Designing a minibinder against Chitinophaga DsbC

The site on the disulphide bond corrector protein DsbC from Chitinophaga posed a problem of mixed chemistry. Leucine, phenylalanine, proline and cysteine offered nonpolar surface to bury, but among them lay charged side chains and loop backbone groups, which are costly to shield from water without supplying a partner. All structures and outcomes described here were computed, and none was measured.

Target sequence: MKKISFTLMLLLTGLFTAFGHTATPAPQPIQWRYSAQKTGNGEAILRITATLADGWHLFALNNPANSPVRMAFTFLPDPDYRMEGNVSQPEPITRFEKLFGADISYFENEVVFQQKVRLTGKTATVKGNIEFTVCGPRQCLPPETIAFSIFIK

Starting binder, a helical protein of 89 residues: QTSLERFLDAAEGGSLDFLKSEEKAREVFERFKDNEGEFVEKNPRYREILENMDDDEAFDFLLELIIEAAQDPEGRQTIIAFYLWLAMQ

Backbone model:
């Protein structure tokens, strides 16, 4: 009966979902990790690492001020430490984009941001926020802000 | 009042100032046309509507979607995300 192949098609769609594309990700395309390392003379380096799902991009720092891209680090002031200089990043992927009228810069796979810190004492807890924007093959997510807390031991 | 005139009014003085020109609206539409298949795959409710539109109608449709979304802060974030997605294509 030709209705048997309709029932088989419904079963195949269920099996197809179960077989591998049930691992199709929820929209969590980025994971953040944090570490710190003392470098001597009362100084430390914060390392803030983003790991991106395949095909996803994180916009870099230093986009034009009139750009709608949001990417920024904010560190909460505290007497236990002082930031030295600005957050550094590795060389991003860069290309001219007509919609921007300028270069756009972004990262794939993994990126480590670094920030130098001067400590008042032996330990500190550095708190702050990351505002960031990510784009995948099928969508960009709205800008998101997350909090972090980094212990320097 | 045309959709373009309403769009320019809606973008004026707000978080969408980066879109506030006819030139930018036309550039966004050209990039949208090049990616219409992907857009309707993600938004299947618009497939039949867009299939029955010429370019002038589709331009007005896109602008009206943006005007409606711009009515609240969450909608404006979605417009920014859409713009950035087009830029990454």
């Amino acid at each position: 009966m030709k209705k048997i192949s309709f029932t088989l098609m419904l079963l195949l769609t269920g099996l197809f979902t179960a077989f591998g594309h049930t691992a199709t990700p929820a929209p969590q395309p980025i994971q953040w990790r944090y570490s710190a390392q003392k470098t001597g003379n009362g100084e430390a380096i914060l390392r803030i690492t983003a790991t991106l799902a395949d095909g996803w991009h994180l916009f870099a720092l230093n986009n034009p001020a009139n750009s709608p891209v949001r990417m920024a680090f904010t560190f909460l002031p505290d007497p236990d430490y002082r930031m030295e200089g600005n957050v550094s990043q590795p060389e991003p992927i860069t290309r001219f984009e007509k919609l921007f009228g300028a270069d756009i810069s972004y990262f794939e796979n993994e990126v480590v941001f670094q920030q130098k810190v001067r400590l008042t004492g032996k330990t500190a807890t550095v708190k702050g926020n990351i505002e960031f924007t990510v784009c995948g093959p099928r969508q960009c997510l709205p800008p998101e802000t997350i909090a972090f807390s980094i212990f320097i031991k | 009042q045309t959709s373009l005139e309403r769009f320019l009014d809606a973008a004026e003085g707000g978080s969408l100032d980066f879109l506030k020109s006819e030139e930018k609206a036309r550039e966004v539409f050209e990039r949208f046309k090049d990616n219409e298949g992907e857009f309707v795959e993600k938004n299947p409710r618009y497939r039949e509507i867009l299939e029955n539109m010429d370019d002038d109608e589709a331009f007005d449709f896109l602008l009206e979607l943006i005007i409606e979304a711009a009515q609240d802060p969450e909608g404006r974030q979605t417009i920014i995300a859409f713009y950035l997605w087009l830029a990454m294509q």

Each round made one or more substitutions in the parent, the best binder up to that point, and was compared with it.

Round 1. A87V came out ahead in the prediction. In helix 6, binder Ala87 had rested against target Glu97 and Phe100 and made a backbone hydrogen bond to target Arg95. Valine kept the contacts with Glu97 and Phe100 and also reached target Leu99, so its extra methyl groups probably covered more of this nonpolar patch. The variant became the parent.

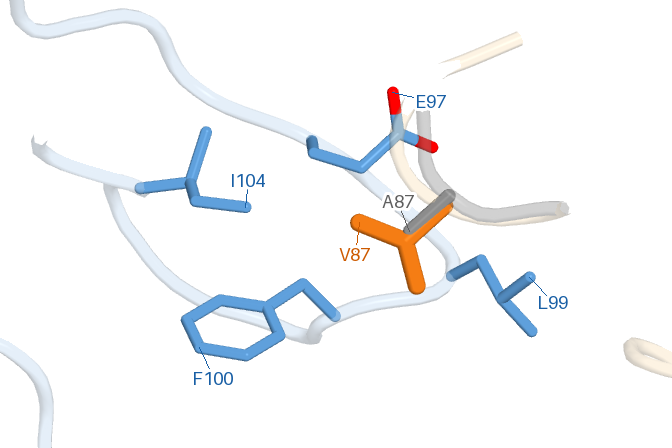
A87V near target Glu97, Leu99, Phe100 and Ile104, with the old binder laid onto the new pose; in close-ups the old side chain is gray, the new one orange and target residues blue. These views use one predicted model apiece and draw its polar contacts as dashes; only those that persist from model to model count as bonds in the text.

Round 2. E74R, Q77E, I79T and F82N together were strongly disfavored by the calculation, which found no reliable docking arrangement. In helix 6, binder Glu74 had touched target Phe16, and binder Phe82 had lain against target Phe19. Binder Gln77 had only grazed target Pro142 and Pro143, while binder Ile79 had no consistent partner. Making two nonpolar residues polar may have hurt the interface or the fold, but no one substitution could be blamed.

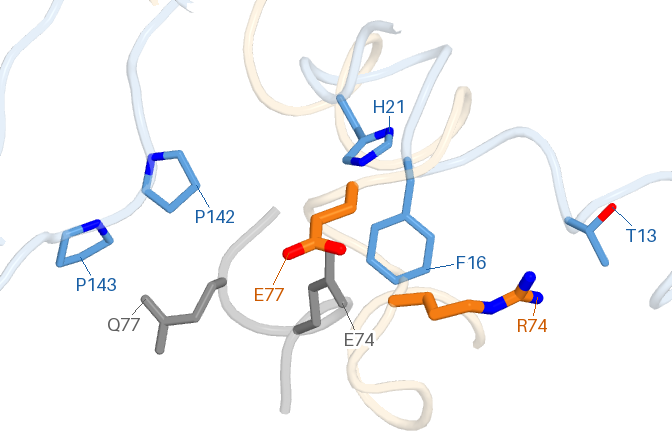
E74R and Q77E laid onto the earlier design's pose, with target Thr13, Phe16, His21, Pro142 and Pro143.

Round 3. With M88S, predicted binding was much weaker, and the binder could not be placed with confidence. Binder Met88, near the end of helix 6, had nestled among target His57, Phe59, Tyr106 and Cys135. Methionine is long, flexible and well suited to aromatic surroundings; a short, polar serine presumably left that space empty.

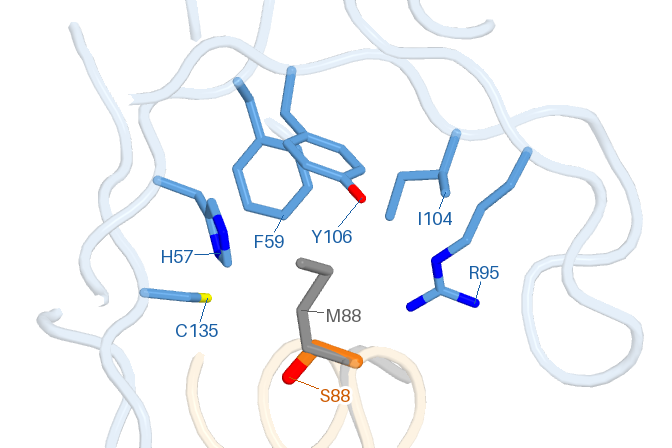
M88S laid onto the earlier design's pose, with target His57, Phe59, Arg95, Ile104, Tyr106 and Cys135.

Round 4. R31M fell far behind in the prediction and gave no dependable complex. From helix 3, binder Arg31 had formed a salt bridge with target Glu97 while leaning on target Leu99. Methionine could imitate arginine's hydrocarbon stem but not its charge, which suggested that the ion pair mattered.

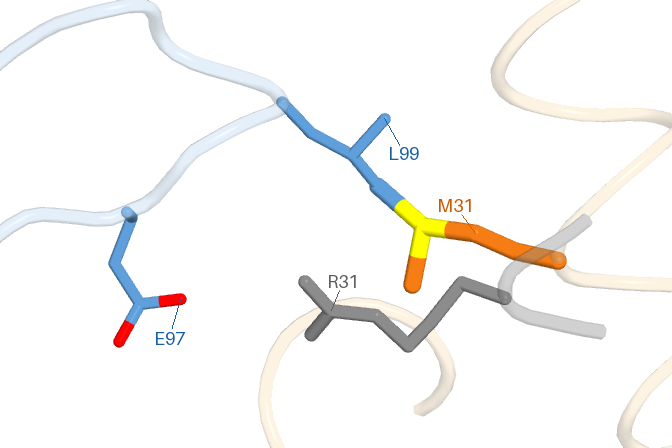
R31M with target Glu97 and Leu99.

Round 5. The calculation heavily disfavored the combination of F18I, E27K, E64Y and I80L, leaving the binder's position uncertain. Binder Phe18 in helix 2 and Ile80 in helix 6 had both contacted target Pro68, and binder Glu64 had no regular partner. Binder Glu27 had brushed target Lys98 and Leu99, so lysine there may have brought like charges together. Reshaping the side chains around the proline was another possible cause.

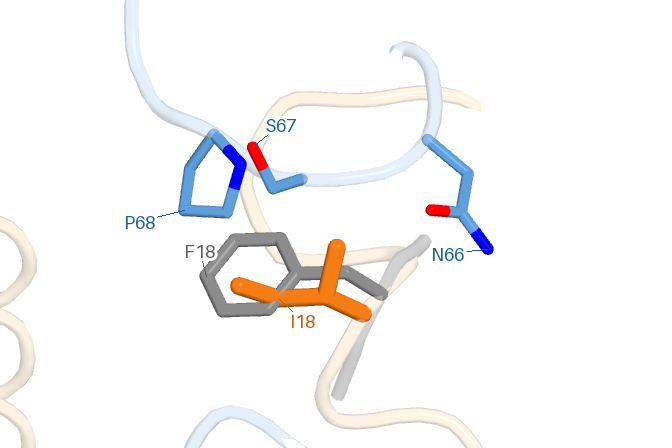
F18I laid onto the earlier design's pose, with target Asn66, Ser67 and Pro68.

Round 6. Y83F was predicted to strengthen binding. Binder Tyr83, in helix 6, had touched target Pro68 and Leu99 and hydrogen-bonded to the Leu99 backbone, whereas phenylalanine made no lasting contact with the target. The binder settled differently: its Phe18 reached target Leu99 and Phe100, its Ser15 met target Pro68, and its Phe39 and Asn43 left target Ala18. Removing the hydroxyl may have allowed a better overall fit, worth more than the hydrogen bond. Phe83 was carried forward.

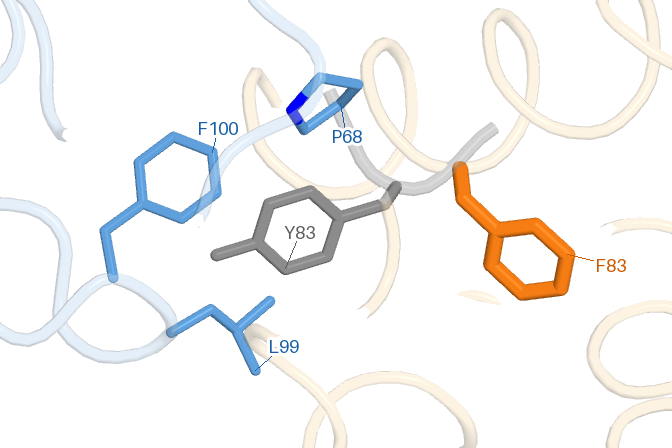
Y83F with target Pro68, Leu99 and Phe100.

Round 7. Predicted binding was weaker with K42N. Binder Lys42, in helix 3, had hydrogen-bonded to the backbone of target Arg138, which the shorter asparagine scarcely reached. Binder Phe18 also lost its contact with target Leu99. Reach may therefore have mattered at position 42, although a later parent managed without this particular bond.

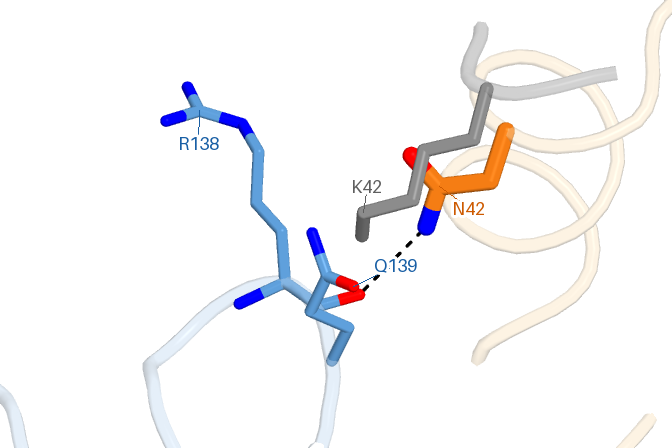
K42N with target Arg138 and Gln139.

Round 8. L65A, T78I, A81F and L84I, made together, came out far behind in the prediction, with no trustworthy placement. Binder Leu65 in helix 5 had covered target Leu12 and Phe16, and binder Thr78 had skimmed target Pro142. In helix 6, binder Ala81 had sat against target Cys140, Leu141 and Pro142, and binder Leu84 among target Phe59, Pro68, Val69, Cys135 and Cys140. Crowding at 81, altered branching at 84 and lost bulk at 65 were all plausible causes that this round could not separate.

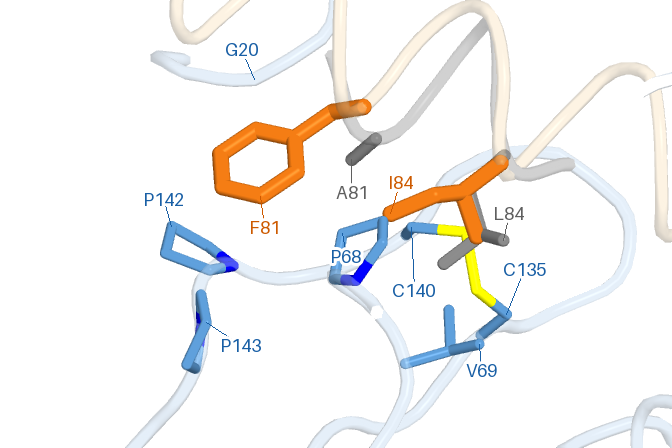
L84I and A81F with target Gly20, Pro68, Val69, Cys135, Cys140, Pro142 and Pro143.

Round 9. K24L was predicted to weaken binding greatly. Binder Lys24, in helix 3, had both lain against target Leu99 and hydrogen-bonded to its backbone. Leucine kept the nonpolar contact but could not make the bond, and binder Ser15, Phe18 and Gln77 lost contacts elsewhere. The hydrogen bond may have helped seat this particular parent.

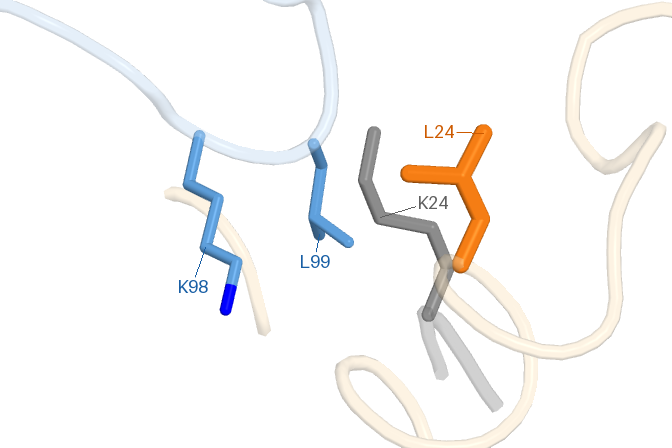
K24L with target Lys98 and Leu99.

Round 10. A10T was disfavored by the calculation. Neither alanine nor threonine at this binder loop position stayed in touch with the target. Contacts changed farther away, with binder Ser15 leaving target Pro68 and binder Leu65 gaining target Leu15, but they offered no clear explanation.

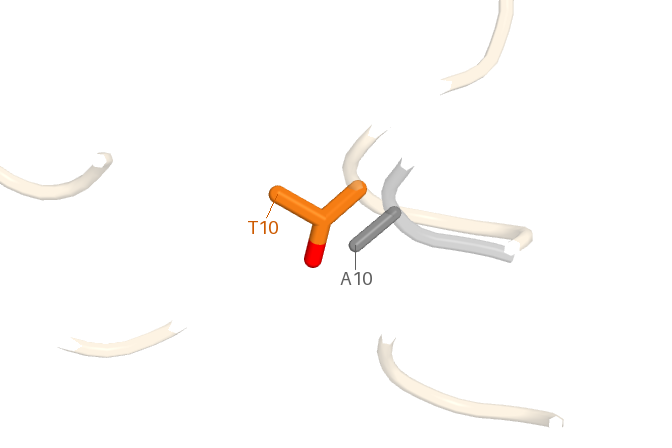
A10T, with no target residue close enough to be drawn.

Round 11. S3V came out behind in the prediction. Binder Ser3, in helix 1, had made only glancing contact with target Ser5, and valine had no regular partner. The binder moved, regaining target Ala18 through its Phe39 and Asn43 while its Ser15 left target Pro68 and its Phe18 left target Leu99. This partly reversed the changes of round 6, though why valine did so was unclear.

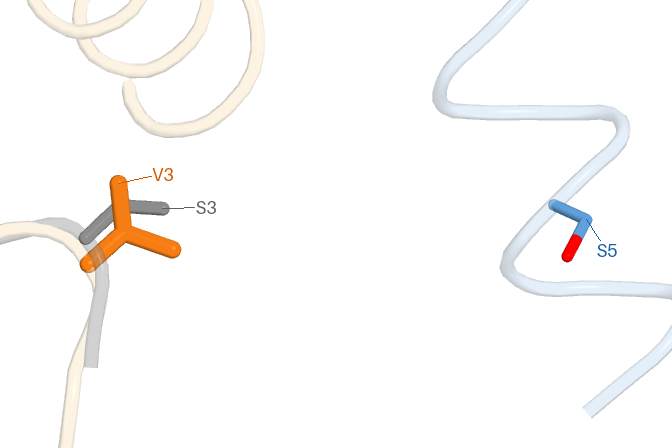
S3V with target Ser5.

Round 12. W85D made predicted binding far weaker, and no convincing complex emerged. Binder Trp85, in helix 6, had stretched across target Arg138, Gln139 and Cys140 while hydrogen-bonding to the backbone of target Pro137. Aspartate had neither the broad ring nor its NH donor, and the nearby target arginine apparently could not make up for that.

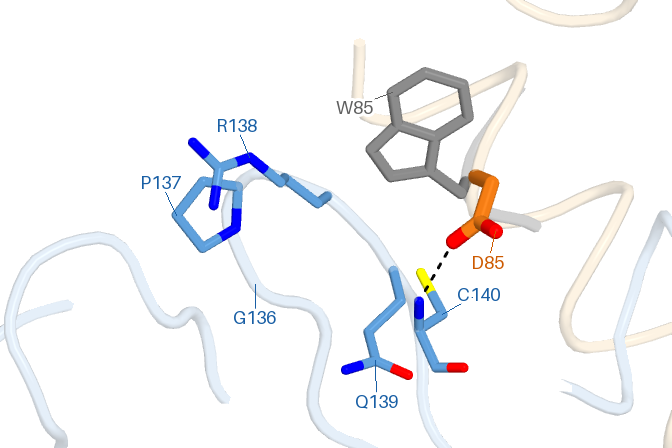
W85D with target Gly136, Pro137, Arg138, Gln139 and Cys140.

Round 13. F18N was sharply disfavored by the calculation. Binder Phe18 had bridged target Pro68, Leu99 and Phe100. Asparagine retained only Phe100, adding a hydrogen bond to its backbone. The binder repositioned, bringing its Leu19 onto target Leu99 and Phe100 but breaking the salt bridge between its Glu27 and target Lys98. A new polar bond seemed a poor exchange for an aromatic ring on so nonpolar a surface.

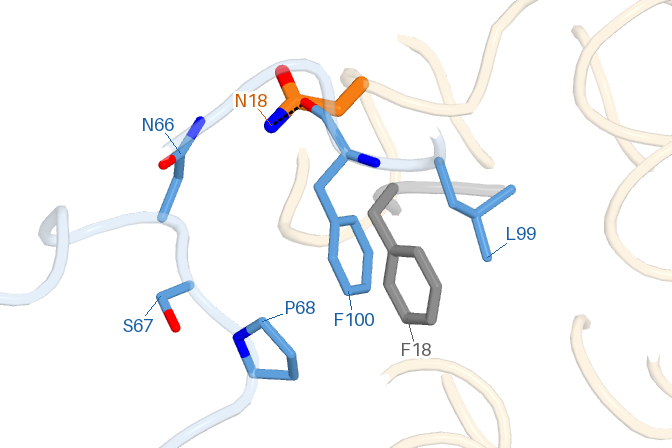
F18N with target Asn66, Ser67, Pro68, Leu99 and Phe100.

Round 14. With V28I, E38V, M53V and E64Q combined, predicted binding was stronger. In helix 3, binder Ile28 touched target Leu99 as valine had, and binder Val38 replaced a salt bridge to target Arg138 with nonpolar contact. Binder position 53 stayed marginal, and binder Gln64 gave up glutamate's contact with target Leu12. Binder Lys42 lost its backbone hydrogen bond, while binder Trp85 gained one to target Gly136 and lay closer against target Pro137. A better fit to that loop may have helped, but the credit belonged to the set, which was carried forward whole.

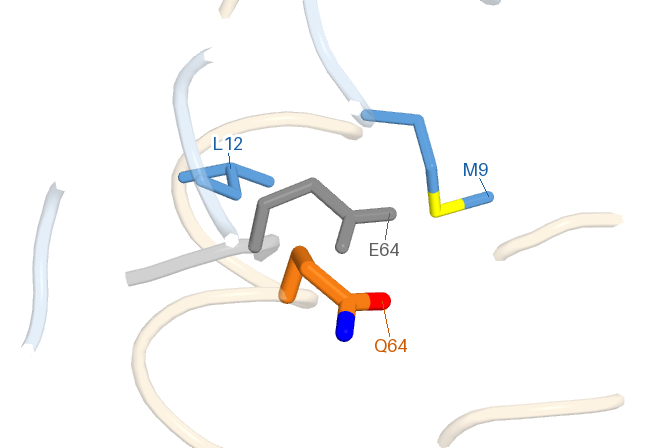
E64Q with target Met9 and Leu12.

Round 15. W85L landed far behind the parent in the prediction. Binder Leu85 still touched target Arg138 and Gln139, but it lost tryptophan's contact with target Cys140 and its hydrogen bonds to the backbone of target Gly136 and Pro137. Binder Gln89 picked up a bond to Pro137 without rescuing the design. Nonpolar character alone thus appeared insufficient; ring size, the NH donor or both were probably needed.

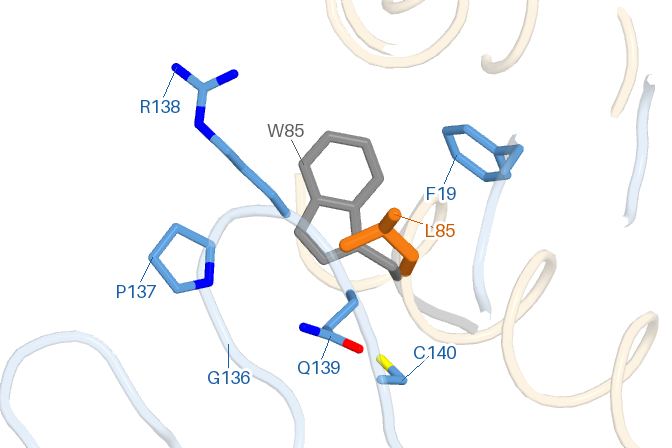
W85L with target Phe19, Gly136, Pro137, Arg138, Gln139 and Cys140.

Round 16. The calculation favored A10T, K24L and R45Q together. Binder Thr10 again stayed clear of the target, and in helix 4 binder Gln45 traded arginine's contact with target Ala18 for a light touch on target Leu15. Binder Leu24 lay against target Lys98 and Leu99, while binder Ile49 and Gln64 gained target Leu15 and Phe16, respectively. A10T and K24L had each been disfavored alone, but in this parent Lys24 no longer made its backbone hydrogen bond, so replacing it may have cost less. No single substitution could be credited, and all three were kept.

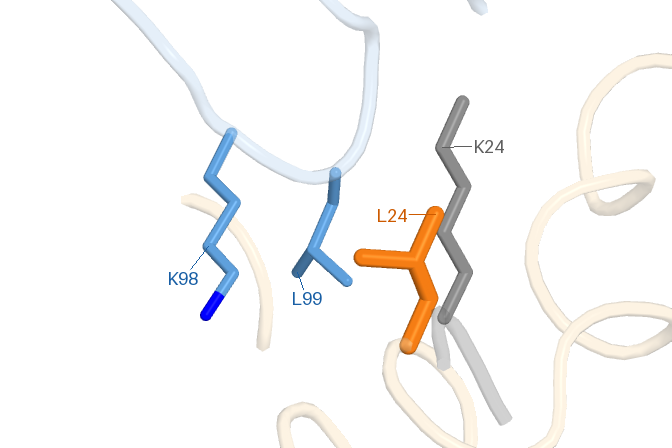
K24L with target Lys98 and Leu99.

Round 17. V53Y, E57W, T78Y and W85N were jointly predicted to weaken binding severely, leaving no well-defined complex. Binder Val53 and Glu57 had contacted target Phe6, and binder Thr78 had met target Phe19 and Gly20. Binder Trp85 had still covered the target loop from Pro137 to Cys140. Its loss was the likeliest cause, given rounds 12 and 15, although the three new aromatic rings could also have caused crowding.

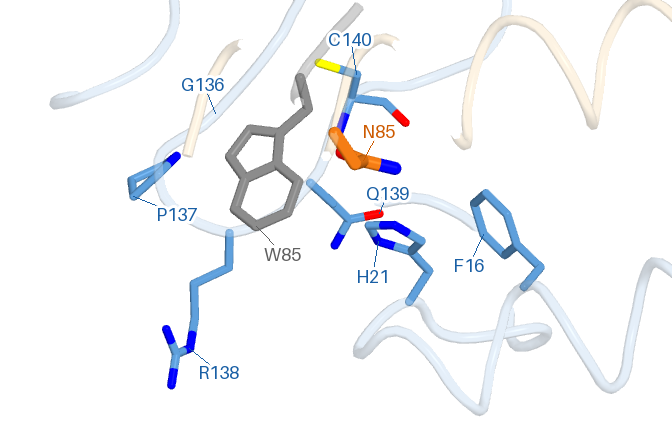
W85N with target Phe16, His21, Gly136, Pro137, Arg138, Gln139 and Cys140.

The best design overall came from round 16. It carried A10T, K24L, V28I, E38V, R45Q, M53V, E64Q, Y83F and A87V, had a confidently modelled interface, and came out far ahead of the starting binder in the prediction.

Final binder: QTSLERFLDTAEGGSLDFLKSEELAREIFERFKDNEGVFVEKNPQYREILENVDDDEAFDFLLQLIIEAAQDPEGRQTIIAFFLWLVMQ

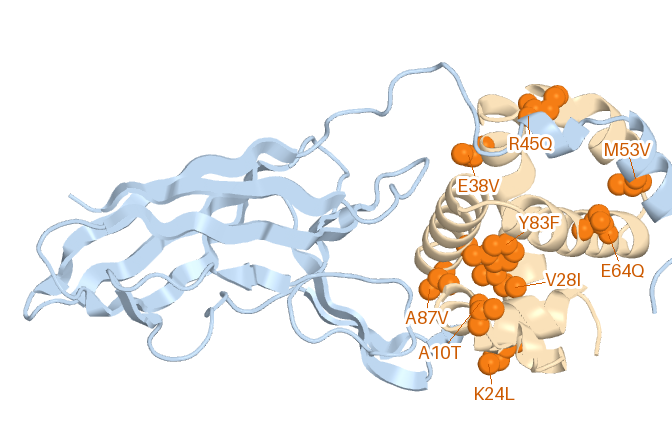
The whole final complex, with the target pale blue, the binder pale orange and side chains that differ from the start as orange spheres.

The predictions favored an interface anchored by binder helix 6. They called for tryptophan at 85 to cover and hydrogen-bond to the target's Pro137 to Cys140 loop, and for a long nonpolar residue, methionine, at 88 beside target Phe59 and Tyr106. Valine was preferred to alanine at 87, and phenylalanine to tyrosine at 83. Binder Ala81 and Leu84 also sat close against the target, though neither was tested alone.

Around target Leu99 and Phe100, the calculations favored nonpolar cover, notably from binder Phe18, bordered by complementary charge. Binder Arg31 paired with target Glu97, and the final model also paired binder Glu23 and Glu27 with target Lys98, and binder Glu41 with target Arg138. Lysine was preferred to the shorter asparagine at binder position 42, while leucine's value at 24 depended on context. Binder helices 4 and 5 covered the target's nonpolar N-terminal stretch, although no single substitution tested that contribution.

What the predictions chiefly advised against was putting small polar residues at binder positions 18, 85 or 88, replacing the ring at 85 with leucine, or removing the positive charge at 31.